The surface this nanobody covers is a largely hydrophobic stretch of strands, bordered by helices and loop lysines, on a methyltransferase small domain-containing protein from Endopterygota. All structures and binding effects described here are computed, not measured.

The target sequence is: MEELKNAAYFTEYEDLEVHEIMLRDRPRQEAYKNAIMNNTSLFRDKVVMDVGAGTGILSVFCAKAGAKLVYAVEASNLAKVALSVIEENNLTSIVKVCLIL

The starting nanobody is: EVQLVESGGGLVQAGGFLRLSCELRGSTFSNYVMAWFRQAPGKEREFVAGMGWIAFAVEFVKGRFTISRDNAKSTVYLQMSSLKPEDTAIYFCARLTNTMVVDDPDAFDYWGRGTQVTVSS

Structure prediction before any mutation:
Amino acid sequence: MEELKNAAYFTEYEDLEVHEIMLRDRPRQEAYKNAIMNNTSLFRDKVVMDVGAGTGILSVFCAKAGAKLVYAVEASNLAKVALSVIEENNLTSIVKVCLIL
Amino acid sequence: EVQLVESGGGLVQAGGFLRLSCELRGSTFSNYVMAWFRQAPGKEREFVAGMGWIAFAVEFVKGRFTISRDNAKSTVYLQMSSLKPEDTAIYFCARLTNTMVVDDPDAFDYWGRGTQVTVSS
């Protein structure tokens, strides 16, 4: 019970940090998007592992570039955000969010 | 002086099992994706299974092969069960470069010499 309560508590604080990180990381995210989408032949029919997937946006780009399977690996509460992003993009059959403990 | 040393191959009857081992020497182990590839005679080398923070495998092994790792021994394992004659190949252990694509042989910078697995009917 104590561990579950502590996890929920840190989750709320991580959500505030997630918002700030996402706002600061937009230029880097756009650069990664362009690199992936301009090189789709490197991803077509490949298995991709996105370590530290964060919000999952790079995993979405890899899937849209034609990857057959993407593992979005995230250890933090950002995994909840990644799940929502993957679902909203209709990519749950291709992108698998993996929480490392 | 990075070295990958495979062991555990051999001859086995169909339906049997083998456990392959791959020890990484001369480098840190715990932060790398390690993978098994196989190459049948006259065929190109193909990805079988990999493991970094998670394990992943290709469809054609359909849960018959399980990859695992022991960080204390710097070793990755491939537990092979329900073996079929079409699994006959040289099995190679490899270490991924720092890239997102994990099933392409060109993404791996260190390779073992391979261990032969032969499955008789």

Numbering is sequential along each chain, without an antibody scheme. Every edit is made on the template, the best design so far, which at first is the starting nanobody. Its CDR2 covers a patch around target Met49 and Tyr71, while its CDR3 forms backbone hydrogen bonds with target Val47 and Met49.

Would the binder bind better or worse after I54V and M100I? Worse, the prediction says. In the template, CDR2 Ile54 touches target Met49, Tyr71, Val73 and Cys98, and CDR3 Met100 lies against target Val48, Asp50 and Cys62. Both replacements may fill less of that surface, but the variant has no reliable pose to inspect.

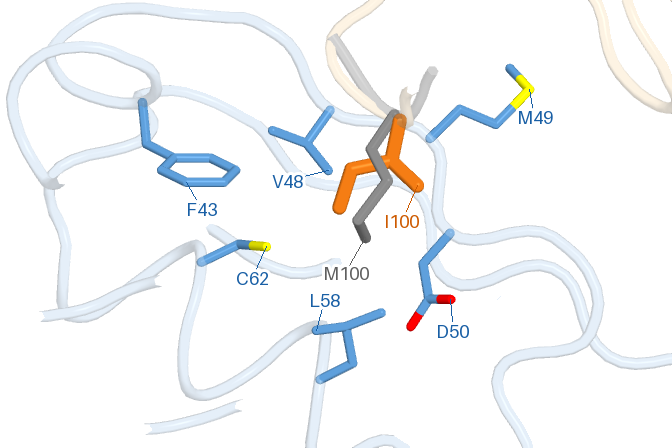
M100I is shown near target Val48, Met49 and Cys62, with the old side chain gray, the new one orange and target residues blue. Each close-up shows one of several predicted models, with close polar atoms joined by dashes; the text goes by what most predictions agree on, which may be fewer bonds.

I need a binder at least as good as the template. Does V33E with I54L and V102I clear that bar? No, it is predicted to fall short. CDR1 Val33 only grazes target Met49, and CDR3 Val102 rests on target Val47. The new placement is uncertain, though a glutamate beside a nonpolar patch could be costly.

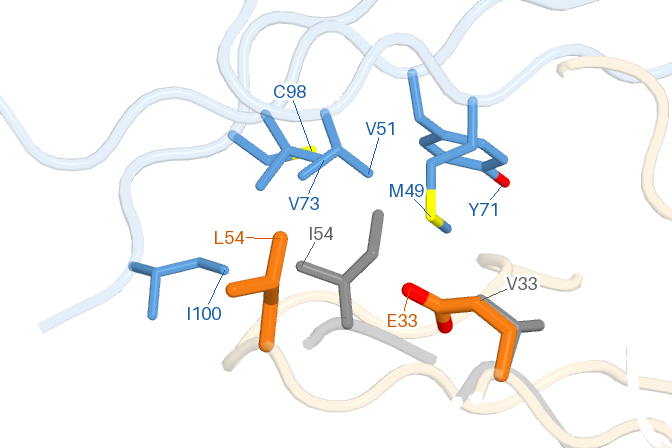
I54L and V33E are overlaid on the earlier pose near target Met49 and Tyr71.

If M100I alone were adopted, would it be worth keeping? No, predicted binding declines, and no dependable pose emerges. In this template, branched isoleucine may be a poor substitute for the flexible methionine that reaches target Cys62.

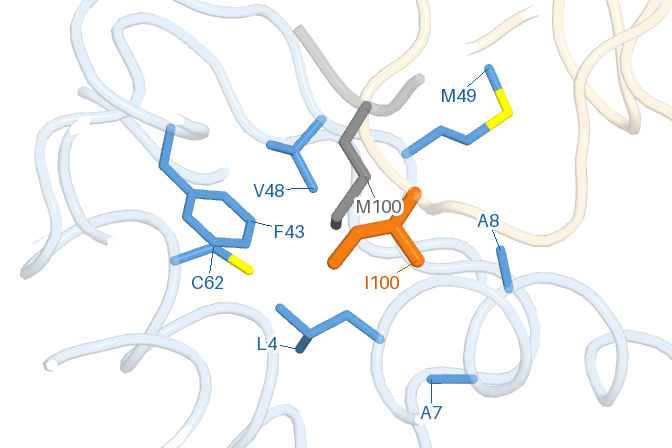
M100I appears with target Phe43, Val48, Met49 and Cys62.

Does D104F leave binding unchanged? No, modelled binding goes down. CDR3 Asp104 forms a salt bridge with target Lys46, which phenylalanine cannot do. The lost charge pair is a likely cause, although the pose is unresolved.

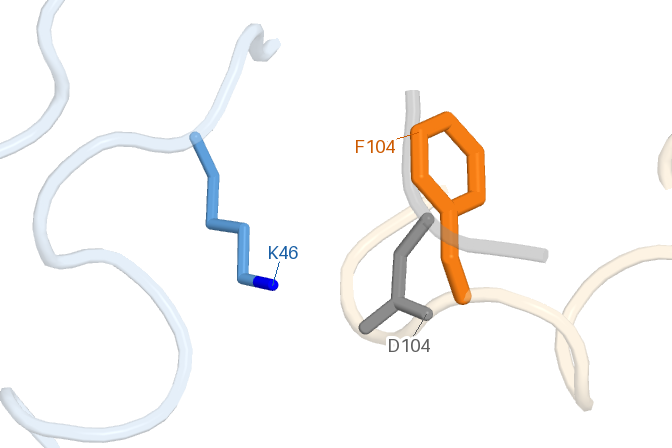
D104F is overlaid on the earlier pose beside target Lys46.

What happens to binding when the binder carries F56L and V102P? It is expected to deteriorate sharply, with no trustworthy pose. Leucine removes the CDR2 ring lying on target Met49 and Tyr71. Proline has no backbone NH, so it could disrupt the pairing of binder Val102 with target Val47.

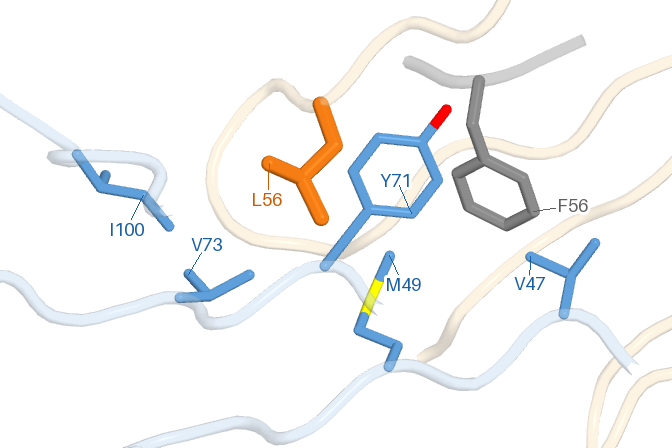
F56L is overlaid on the earlier pose near target Met49 and Tyr71.

Would the binder hold the target more or less tightly after I54R and V101A? Much less tightly, by prediction. Arginine brings charge to the hydrophobic site of binder Ile54, while alanine trims CDR3 Val101, which touches target Phe43 and Lys46. Without a settled pose, either remains a suspect.

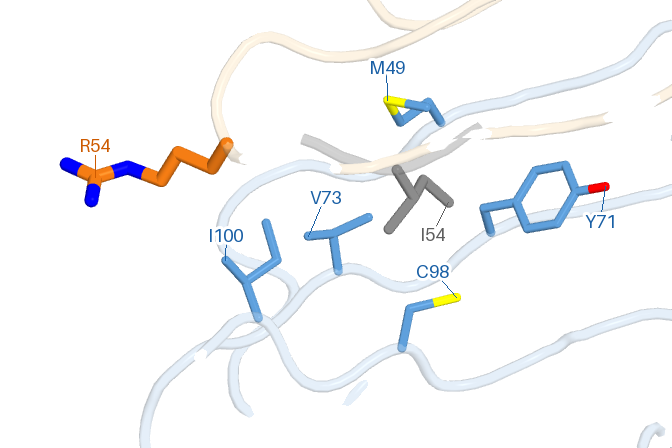
I54R is overlaid on the earlier pose among target Met49, Tyr71, Val73 and Cys98.

Does a design with W53G, I54N and F56M at least match the template? No, it falls short in the model and its position is unclear. Glycine removes the CDR2 ring covering target Val51 and Ile100, asparagine adds polarity, and methionine replaces another ring. Together they probably weaken the loop's hydrophobic face.

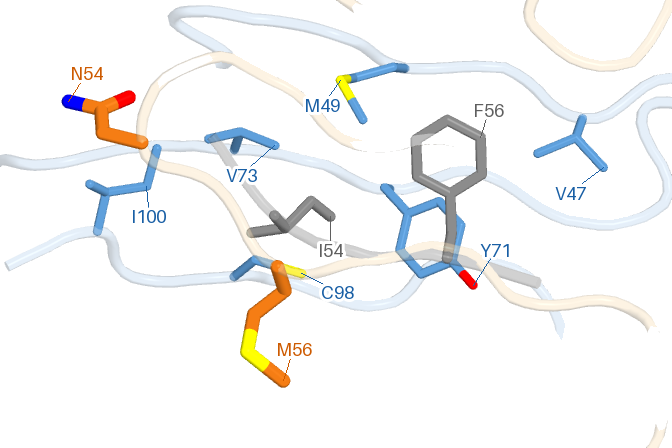
F56M and I54N are overlaid on the earlier pose near target Met49 and Tyr71.

Would W53I, I54L and V102L be worth keeping? No, computed binding declines steeply, and no clear pose forms. All three positions stay hydrophobic, which suggests that shape also matters against target Val51, Tyr71 and Val47.

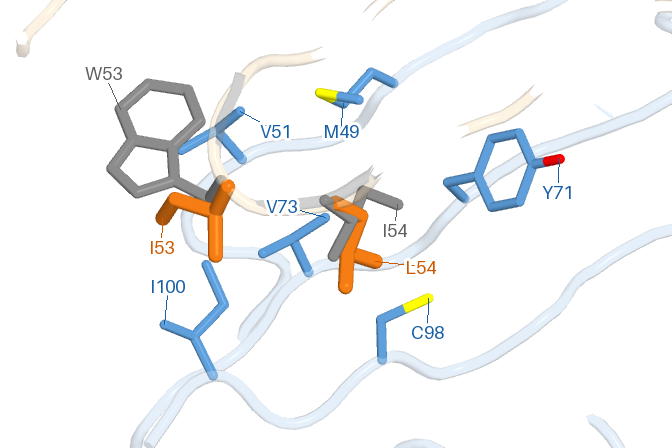
I54L and W53I are overlaid on the earlier pose near target Val51, Tyr71 and Ile100.

Does binding stay the same with D104P? No, it is predicted to drop. The pose is uncertain, but proline, like phenylalanine, cannot form the salt bridge to target Lys46. Two very different replacements point to the value of the charge.

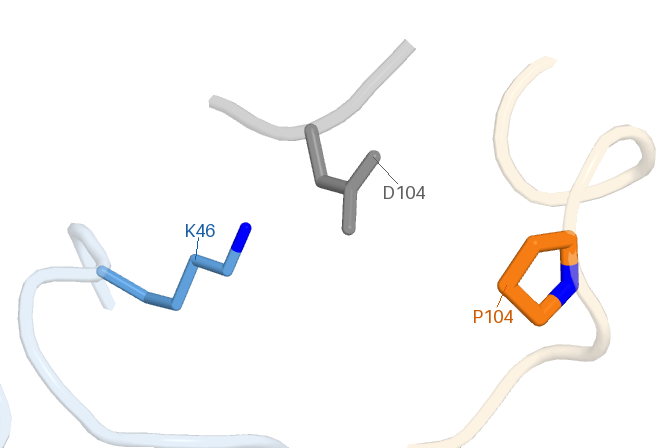
D104P is overlaid on the earlier pose beside target Lys46.

What happens to binding with I54V and F56Y? It probably improves, according to the model, and this design becomes the template. Binder Val54 keeps target Met49, Tyr71 and Cys98, while binder Trp53 takes over the contact with Val73. Binder Tyr56 retains the old ring's partners and adds target Val47. This wider aromatic coverage may help, though the edits are not separated.

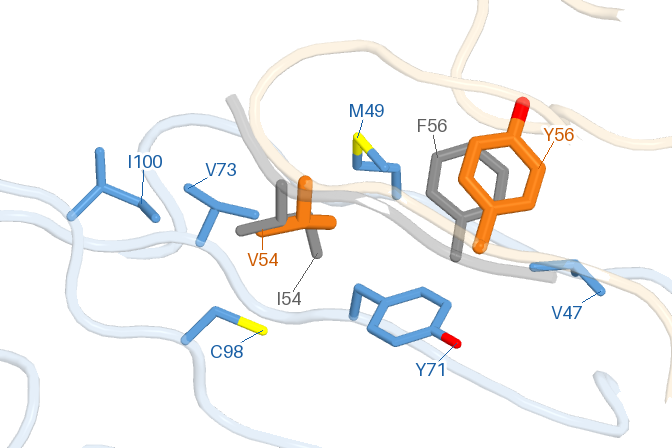
I54V and F56Y are shown with target Val47, Met49, Tyr71 and Cys98.

Would the binder fare better or worse after Y56W and V101L? Far worse, the calculation indicates, with no credible pose. Both side chains grow, possibly crowding the snug fits of binder Tyr56 on target Val47, Met49 and Tyr71, and of binder Val101 on target Phe43 and Lys46.

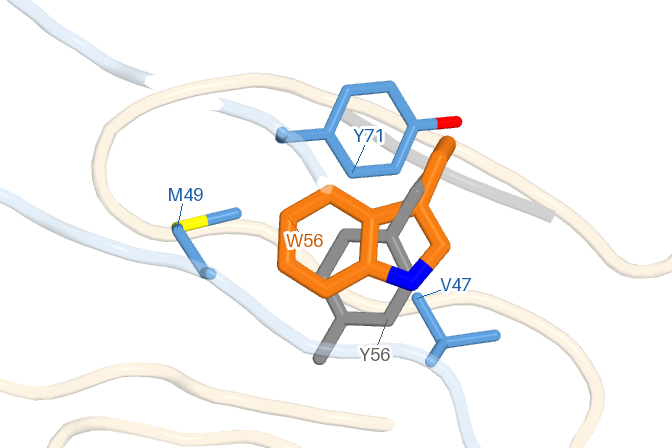
Y56W is overlaid on the earlier pose near target Val47, Met49 and Tyr71.

Does W53Y with T97G clear the bar set by the template? Yes, it is predicted to surpass it, and both edits carry forward. The pose shifts: binder Tyr53 leaves target Val51 and Val73, keeps Ile100, and both touches Leu4 and hydrogen-bonds to its backbone. CDR3 position 97 makes no lasting contact either way, so any effect of glycine is presumably indirect.

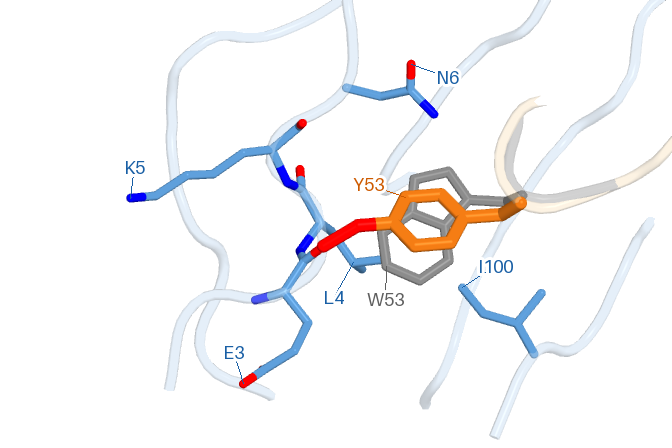
W53Y is shown near target Leu4 and Ile100, with the old binder overlaid on the new pose.

If D103Q were adopted, would it be worth keeping? No, expected binding falls steeply. CDR3 Asp103 touches target Lys46 and Val47, hydrogen-bonds to the Val47 backbone and, in this template, forms a salt bridge with Lys68. Longer, neutral glutamine probably cannot reproduce this arrangement, though its placement is unresolved.

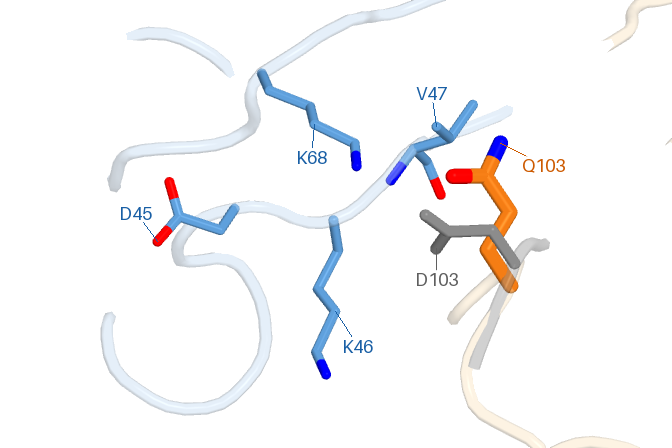
D103Q is overlaid on the earlier pose near target Lys46, Val47 and Lys68.

Do N98A, M100I and V102I leave binding unchanged? No, it goes down in the prediction. Both CDR3 isoleucines keep their backbone bonds, but binder Ile100 loses target Asp50 and Cys62, and binder Ile102 loses Val48. Binder Ala98 merely brushes target Met1. As the pose moves, binder Tyr56 trades target Met49 for Val47 and Leu69. Thinner CDR3 packing may contribute.

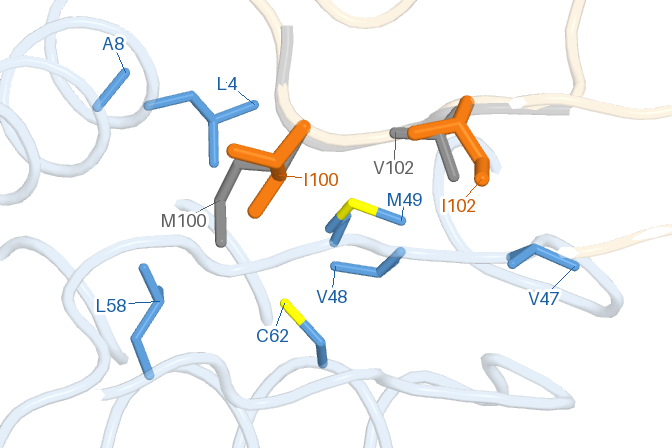
M100I and V102I are shown with target Val47, Val48, Met49 and Cys62.

What happens when the binder carries V54A? Modelled binding deteriorates. Binder Val54 rests on target Tyr71 and Cys98, whereas alanine only skims Met49 in a shifted pose. A lone methyl group seems too small for this site.

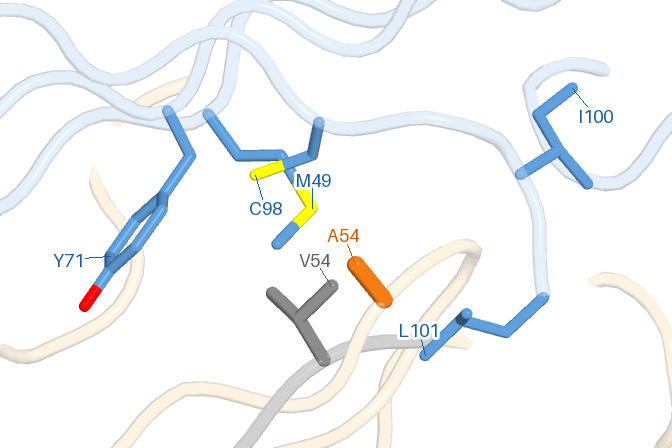
V54A appears with target Met49, Tyr71 and Cys98.

Would the binder bind better or worse after A55T? Better, by prediction, so threonine joins the template. CDR2 Ala55 has no consistent target contact, and Thr55 only grazes target Tyr71. The pose shifts, but the contacts do not explain the gain.

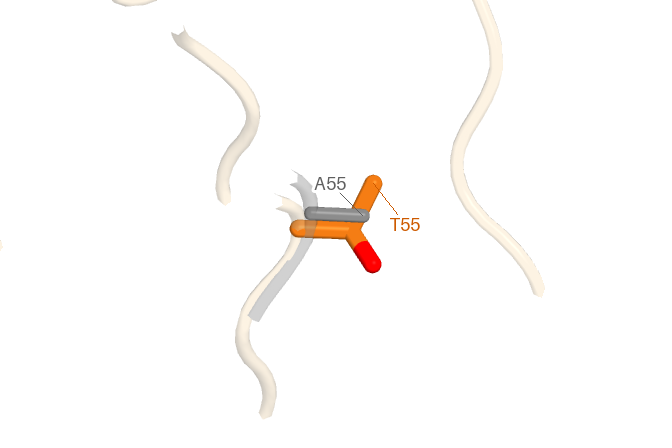
A55T is shown, with no target residue close enough to draw.

Is a design with V33Y, M100I and V102I at least as good as the template? Yes, it is predicted to be better, and it becomes the template. Binder Tyr33 packs against target Met49, which valine barely reached, while binder Tyr56 moves from Met49 to Leu69 in a shifted pose. Binder Ile100 exchanges target Asp50 and Cys62 for Phe43, binder Ile102 loses Val48, and both keep their backbone bonds. The same isoleucines appeared in a weaker design, so their value seems to depend on context. Tyr33 may compensate, but Thr55 is also present now and Asn98 is intact.

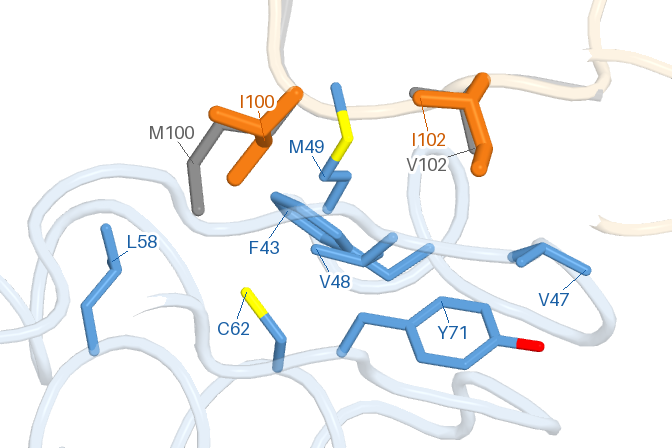
M100I and V102I are shown with target Phe43, Val47, Val48 and Met49.

Would F29L and A57S be worth keeping? Not especially; predicted binding barely changes, and the template stays. Neither position, in CDR1 and CDR2 respectively, holds a contact with the target before or after.

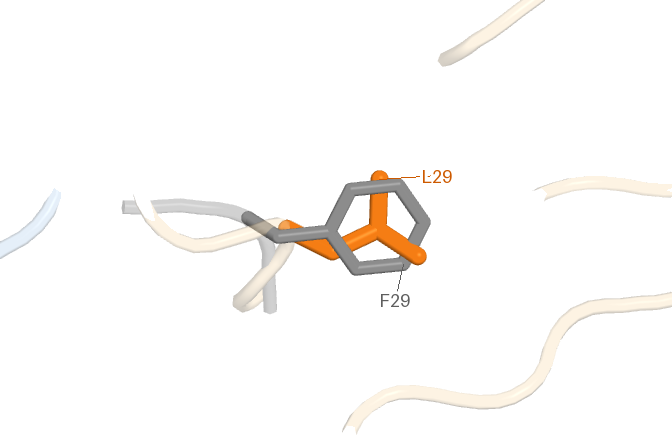
F29L is shown with the old binder overlaid on the new pose and no target residue close enough to draw.

The best design overall carries V33Y, W53Y, I54V, A55T, F56Y, T97G, M100I and V102I. It is predicted to bind far better than the start, with a confidently modelled interface.

Its sequence is: EVQLVESGGGLVQAGGFLRLSCELRGSTFSNYYMAWFRQAPGKEREFVAGMGYVTYAVEFVKGRFTISRDNAKSTVYLQMSSLKPEDTAIYFCARLGNTIVIDDPDAFDYWGRGTQVTVSS

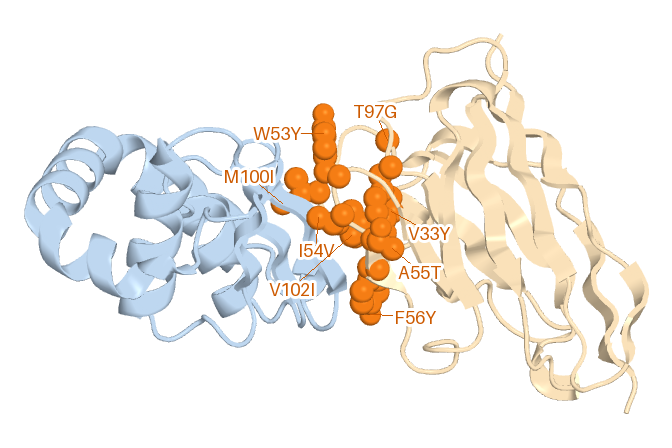
The final complex shows the target in pale blue, the binder in pale orange and the changed side chains as orange spheres.

The predictions favor a binder that pairs its CDR3 backbone with target Val47 and Met49 and surrounds that pairing with well-fitted hydrophobic side chains. In the best design these are Ile100, Val101 and Ile102, covering target Phe43 and Lys46 through Met49, although isoleucine at binder position 100 succeeds only alongside other edits. Aspartates are favored at binder positions 103 and 104, next to target Lys46.

On the neighboring patch, the models favor tyrosines at binder position 33 against target Met49, at 53 against Val51, Val73 and Ile100, and at 56 against Val47, Leu69 and Tyr71. Binder position 54 suits a branched hydrophobe such as valine, and 55 favors threonine over alanine for unclear reasons. The predictions argue against removing either aspartate or shrinking position 54 to alanine. Less certainly, since these edits come in combinations, they discourage charge on the hydrophobic patch, loss of the CDR2 rings, extra bulk at 56 and 101, and proline in the paired stretch of CDR3.